Interviewer: The target is a DUF2188 domain-containing protein from Sphingomonadaceae: MVEIIPFRPAALRSAGHRVDVHDFVRIWVVVVWRGRAVLSQREFPEREDAVTYAQQRACELECSLIHHPTCAGGGSH

The starting nanobody, numbered sequentially, is: QVQLQESGGGLVQAGGSLRLSCAASGSILENAIVDWDRQAPGKQRELVATILPLGRALYADSVKGRFTISRDNAKNTVYLQMNSLKPEDTAVYYCNAKRYDDDDEFRPYWGQGTQVTVSS

Folding the sequences together gives this model.
């Protein structure tokens, strides 16, 4: 039997919060997580507004900011 | 390895309707970002619809007004209602759920896909 004891940096453990930025091509969504729960979500038509908001929330919550890659898209025409 | 199971695919005539289901064991769809993707032969996989954790839905332009994504947390299931189907909608449809796990990792969960074939 193999036991794995994960080590996590303090920044990843601060209150269990995360701020994630998701890119849906023409809309950016900022989701604030606490553990597995979602505390809030907001949508932005401009990437830079989403990033600015996400940076502010991550600073307020003293937590990590995660940027997700652009969603795979066959929708451009 | 937790899996999602898509169902509800099949053969339908153009103009018809189908309802796809994405079911999971346990509560992994609660508080998840859930996507429906599709891939037709010889084409790139494309995002069709997304339901965000707090219930907002997003759609690809090619399906907007015809498809509706919804979540039923009591049944631990996400649905894709597909109306006014066109031959261009023929594809394998996949659901993907993304969320944080107890180890603080953001993880995708995938299904095997369900075939939708729309005949003219």
């Amino acid at each position: 039997m193999v036991e794995i004891i994960p080590f996590r940096p303090a920044a990843l453990r601060s209150a269990g919060h995360r701020v994630d930025v998701h890119d849906f091509v023409r809309i950016w969504v900022v989701v604030v997580w606490r553990g597995r729960a979602v505390l809030s979500q907001r949508e932005f038509p401009e990437r830079e507004d989403a990033v600015t908001y996400a940076q502010q929330r991550a600073c307020e919550l003293e937590c990590s900011l995660i940027h997700h890659p652009t969603c795979a898209g066959g929708g451009s025409h | 390895q937790v899996q999602l199971q898509e169902s509800g695919g099949g053969l339908v005539q153009a103009g018809g309707s189908l309802r796809l289901s994405c079911a999971a064991s346990g509560s992994i769809l609660e508080n998840a970002i859930v996507d429906w993707d599709r891939q037709a032969p010889g084409k790139q996989r494309e995002l069709v619809a997304t339901i965000l954790p707090l219930g907002r839905a997003l759609y690809a332009d090619s399906v907007k007004g015809r498809f509706t994504i919804s979540r039923d947390n009591a049944k631990n299931t996400v649905y894709l209602q597909m109306n006014s189907l066109k031959p261009e909608d023929t594809a394998v449809y996949y659901c993907n759920a993304k969320r944080y796990d107890d180890d603080d990792e953001f993880r995708p969960y995938w299904g095997q896909g369900t075939q939708v074939t729309v005949s003219s």

Designer: All structures and binding outcomes here are computed, and none has been tested experimentally.

Interviewer: What does the binder mutation D103A do?

Designer: D103, in CDR3, has no stable contact with the target. Predicted binding is unchanged. Alanine makes none either, so this charge seems dispensable. The starting design remains the incumbent.

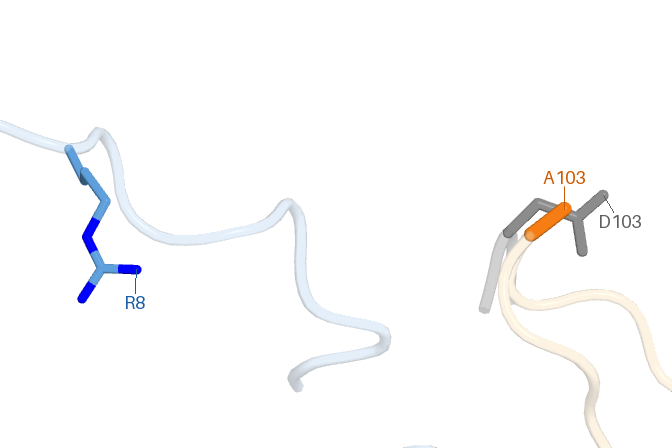
D103A near target R8, with the old side chain gray, the new one orange and target residues blue. Only one of the repeated predictions is pictured each time, with dashes for its possible hydrogen bonds; the text counts only contacts that most of the models share.

Interviewer: And D104E, next door?

Designer: D104 rests against target R18 and forms a salt bridge with it. The calculation has no preference, so D104 stays. Glutamate loses the packing but keeps the bridge, suggesting that charge matters more than length.

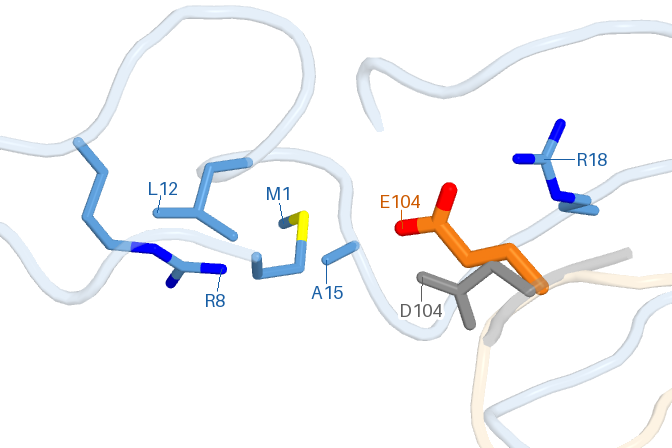
D104E with target M1, R8, L12, A15 and R18.

Interviewer: What about L58I/K98G?

Designer: L58, in CDR2, lies against target F24 and I27, while K98, in CDR3, grazes W33. The pair outperforms in silico and becomes the incumbent. Isoleucine keeps the same hydrophobic partners, and glycine has no lasting contact. Elsewhere, binder L52 reaches target E43 and binder D102 packs against R36. Removing the lysine may let the loop settle, but neither mutation is tested alone.

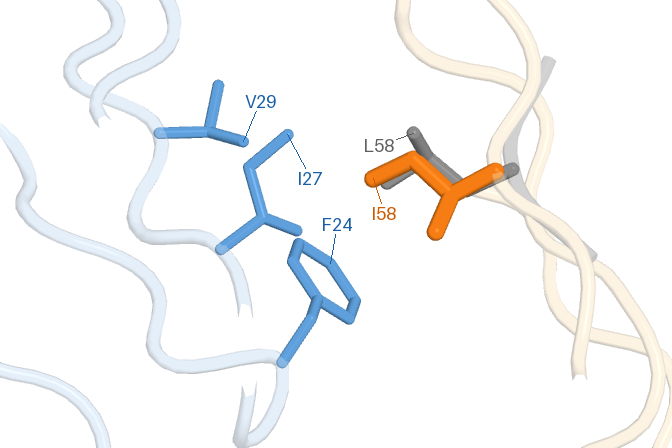
L58I with target F24, I27 and V29.

Interviewer: How does D104T fare?

Designer: In the incumbent, D104 holds target R18 through packing, a salt bridge and a backbone hydrogen bond. Predicted binding is sharply reduced, and the model finds no reliable pose. Unlike glutamate, threonine cannot offer the arginine a negative charge, which is the likely cause.

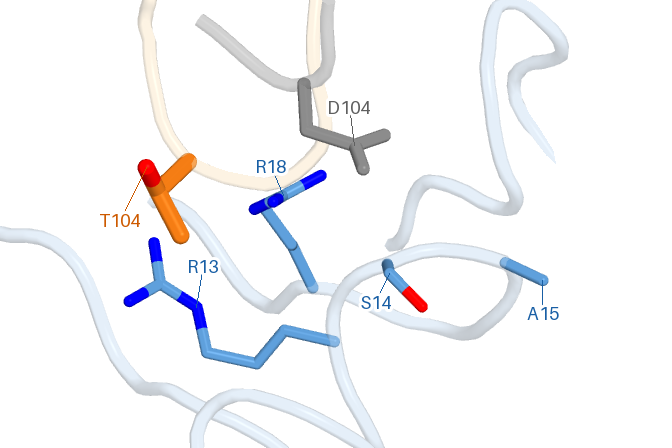
D104T laid onto the earlier pose, with target R13, S14, A15 and R18.

Interviewer: And Y100W?

Designer: Y100, in CDR3, sits against target R18, D20 and W33 and hydrogen-bonds to D20. The mutant is strongly disfavored by the calculation, with no convincing placement. Tryptophan is bulkier and lacks the hydroxyl, so it probably cannot reproduce tyrosine's fit beside the aspartate.

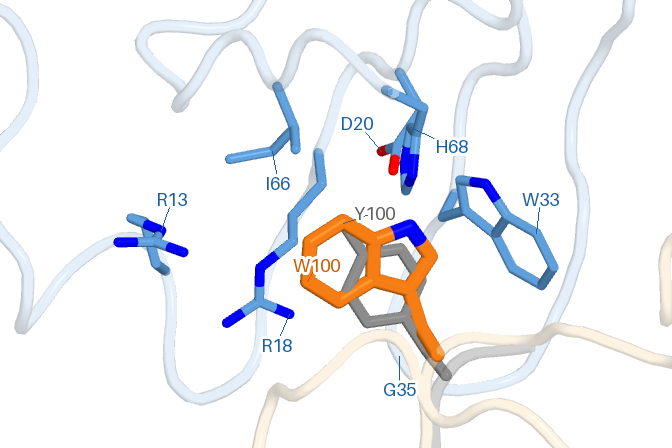
Y100W laid onto the earlier pose, with target R13, R18, D20, W33, G35, I66 and H68.

Interviewer: What happens with D101M?

Designer: D101 only brushes target R36. Predicted binding is improved, and the mutation is carried forward. Methionine lightly touches G35 and R36, while binder D102 loses its packing on R36. These contacts don't explain the gain.

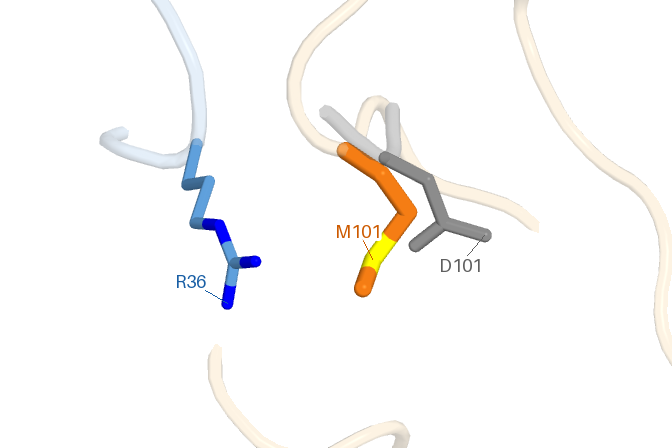
D101M with target R36.

Interviewer: What comes of I33F/G98R?

Designer: I33, in CDR1, leans on target H22, and G98 has no regular partner. This mutant is more likely to bind, by the model, and takes over as incumbent. Phenylalanine spans H22, F24 and V31, while arginine skims H22, F24 and C71. Binder N31 also gains packing on A37 and V38, and a hydrogen bond to the V38 backbone. The ring plausibly fills an aromatic, hydrophobic patch, though the mutations' contributions cannot be separated.

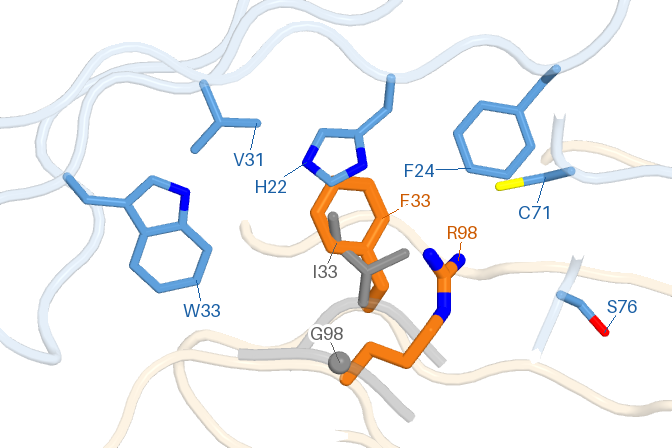
I33F/G98R with target H22, F24, V31, W33, C71 and S76.

Interviewer: And D102E?

Designer: D102 packs against target R36 and forms a salt bridge with it. The result is a tie in silico, so aspartate stays. Glutamate keeps the packing without the bridge, and binder Y100 and F106 pick up R36 and W33, respectively. That bridge appears nonessential, or perhaps the new packing compensates.

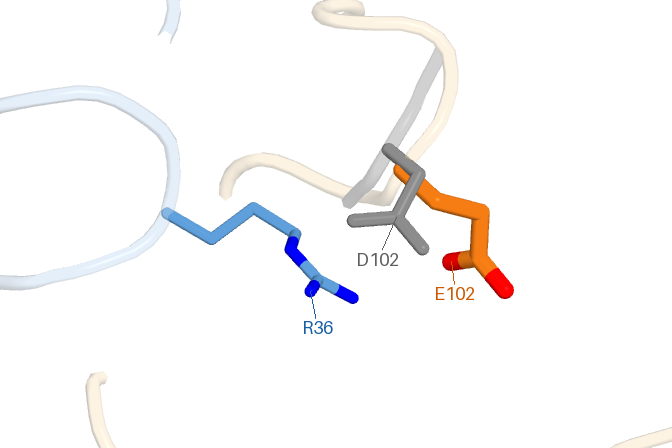
D102E with target R36.

Interviewer: How about N31D/F106Y?

Designer: N31 packs on target A37 and V38 and bonds to the V38 backbone. F106, in CDR3, lies against H22 and H68. The pair underperforms badly in silico. Both new residues make only glancing contacts, and CDR2 loses some hold on S40 and Q41. Aspartate lacks asparagine's hydrogen-bond donor, and tyrosine's hydroxyl may not fit by the histidines. Either could be responsible.

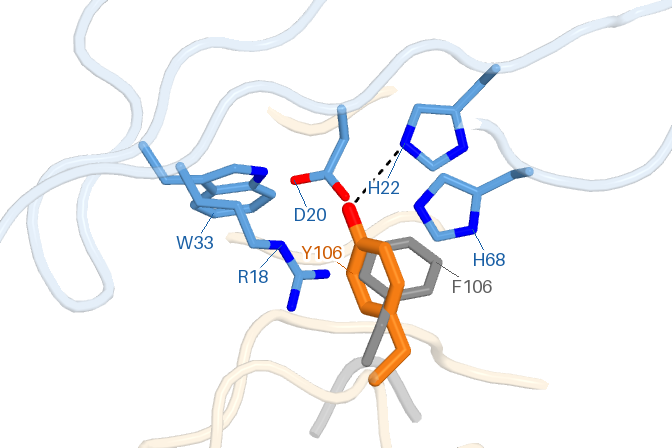
F106Y with target R18, D20, H22, W33 and H68.

Interviewer: What does A57P do?

Designer: A57, in CDR2, makes no persistent target contact. Predicted binding is about the same, and the incumbent stands. Proline makes none either. Binder G55 loses its backbone hydrogen bond to Q41, apparently at little cost.

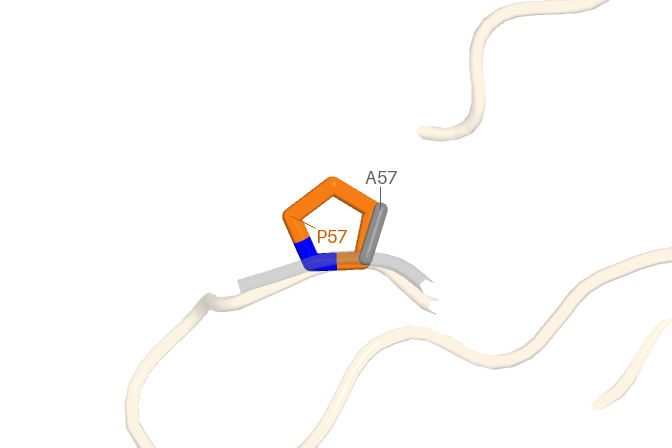
A57P, with no target residue close enough to draw.

Interviewer: And R56K/D102S?

Designer: R56, in CDR2, packs and pairs its charge with target E43, as D102 does with R36. The calculation disfavors this mutant. Lysine preserves both interactions, but serine hardly reaches R18 or R36, and binder R99 loses its bond to the R36 backbone. Glutamate at 102 lost that bond harmlessly while retaining charge and packing, so serine's lack of both may matter. The lysine cannot be ruled out.

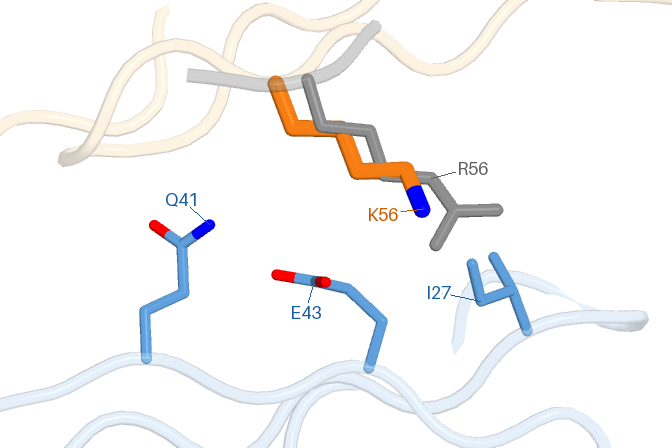
R56K with target I27, Q41 and E43.

Interviewer: What about D102E/D104L?

Designer: These aspartates form salt bridges with target R36 and R18, respectively. Predicted binding is greatly reduced. E102 bridges to R36, but L104 offers R18 only a backbone hydrogen bond, and binder N31 loses its bond to V38. Since D102E alone is neutral, losing the charge at 104 is the likelier cause.

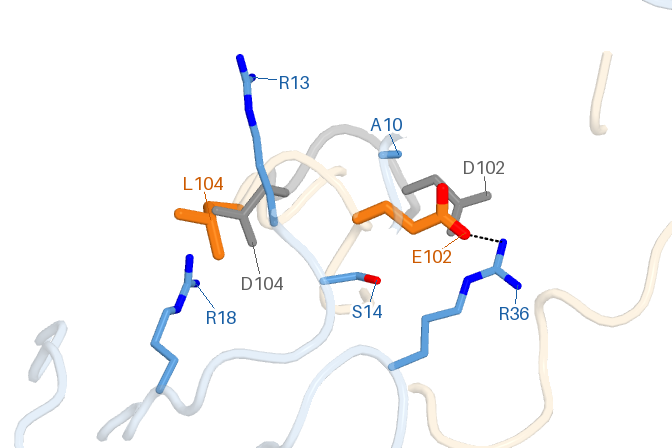
D102E/D104L, the old binder laid onto the new pose, with target A10, R13, S14, R18 and R36.

Interviewer: How does F33H/D104Y compare?

Designer: F33 covers target H22, F24 and V31, and D104 pairs with R18. By the model, the mutant is far less likely to bind, and no trustworthy pose emerges. Removing the acid at 104 could suffice, as with threonine, though histidine may also be too polar for F24 and V31.

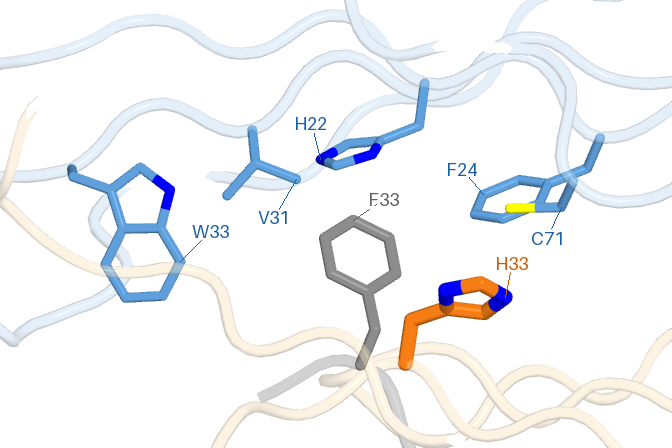
F33H with target H22, F24, V31, W33 and C71.

Interviewer: And N31K/P53T?

Designer: N31 and the CDR2 residue P53 both touch target V38, with N31 also bonding to its backbone. The calculation strongly disfavors the pair and cannot place it with confidence. Lysine brings positive charge near target R36, and threonine gives up proline's rigidity. Either might disturb this edge of the site.

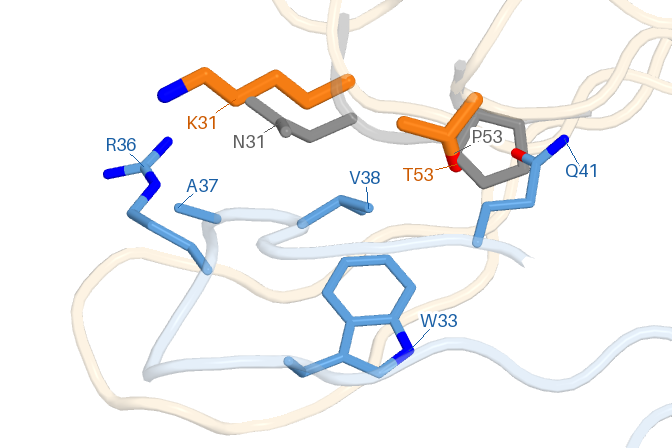
N31K/P53T laid onto the earlier pose, with target W33, R36, A37, V38 and Q41.

Interviewer: What happens with E105R?

Designer: E105, in CDR3, has no sustained target contact. Predicted binding falls steeply. The arginine grazes target R18, while binder N31 loses A37 and its V38 hydrogen bond, and L54 loses S40. Repulsion from the target's arginines may shift the binder, so charge could matter even without direct contact.

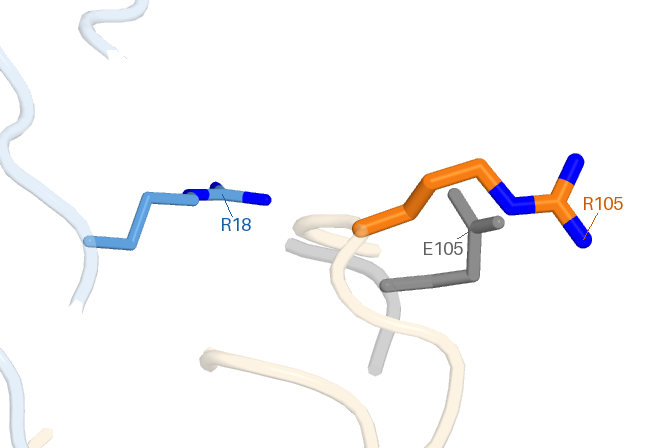
E105R with target R18.

Interviewer: And P53G/L54I?

Designer: Both residues rest on target V38. L54 also touches S40 and Q41, with a backbone hydrogen bond to Q41. The mutant underperforms by a wide margin in silico, leaving no credible pose. Glycine's flexibility or isoleucine's branching near the backbone could distort the CDR2 turn that meets this strand.

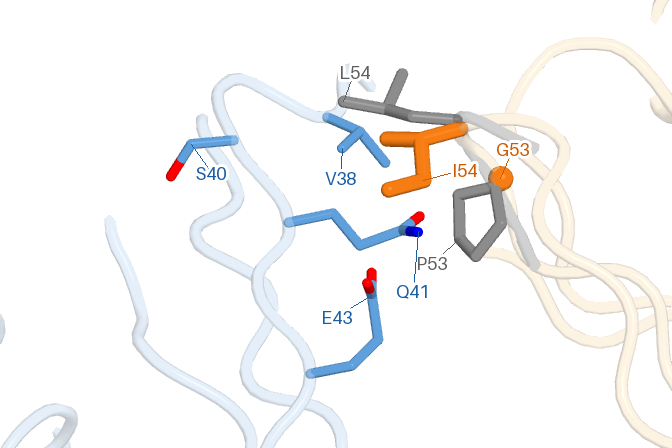
P53G/L54I laid onto the earlier pose, with target V38, S40, Q41 and E43.

Interviewer: What about N31W/F106H?

Designer: N31 holds target A37 and V38, and F106 meets H22 and H68. Predicted binding is much reduced. Tryptophan keeps the packing but not the hydrogen bond, histidine has no stable partner, and CDR2 sheds contacts with S40, Q41 and E43. Asparagine's amide and phenylalanine's nonpolar ring may both matter, but they are never changed separately.

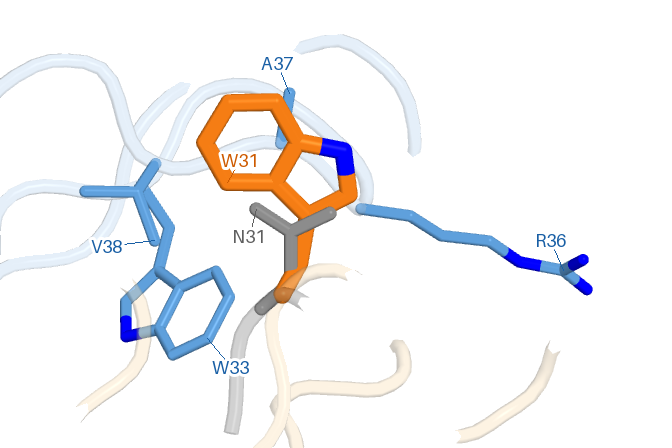
N31W with target W33, R36, A37 and V38.

Interviewer: Which design comes out best?

Designer: The incumbent carrying I33F/L58I/K98R/D101M, which far outperforms the start in silico and has a confidently predicted interface: QVQLQESGGGLVQAGGSLRLSCAASGSILENAFVDWDRQAPGKQRELVATILPLGRAIYADSVKGRFTISRDNAKNTVYLQMNSLKPEDTAVYYCNARRYMDDDEFRPYWGQGTQVTVSS

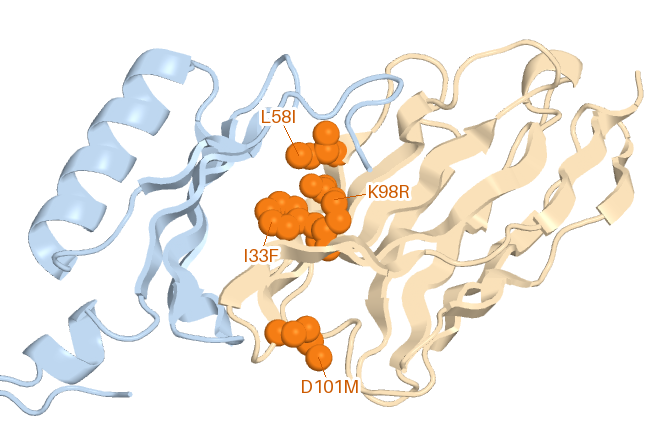
The final complex, with the target pale blue, the binder pale orange and side chains that differ from the start as orange spheres.

Interviewer: What does this target want from a binder?

Designer: The predictions favor hydrophobic coverage of target H22, F24, I27, V29 and V31, supplied by binder F33, L47, L52 and I58, with F106 against H22 and H68. Along the target strand from A37 to Q41, they favor N31's amide and the P53–L54 turn, with a positive residue at 56 facing E43. Support for several of these positions comes only from contacts or paired mutations.

The clearest single-position preferences are tyrosine at 100, bonding to target D20, and an acid at 104, facing R18. Near target R36, the predictions favor methionine over aspartate at 101 and accept either acid at 102, while 57 and 103 tolerate the substitutions tried. They argue against tryptophan at 100, an uncharged residue at 104 and a positive charge at 105.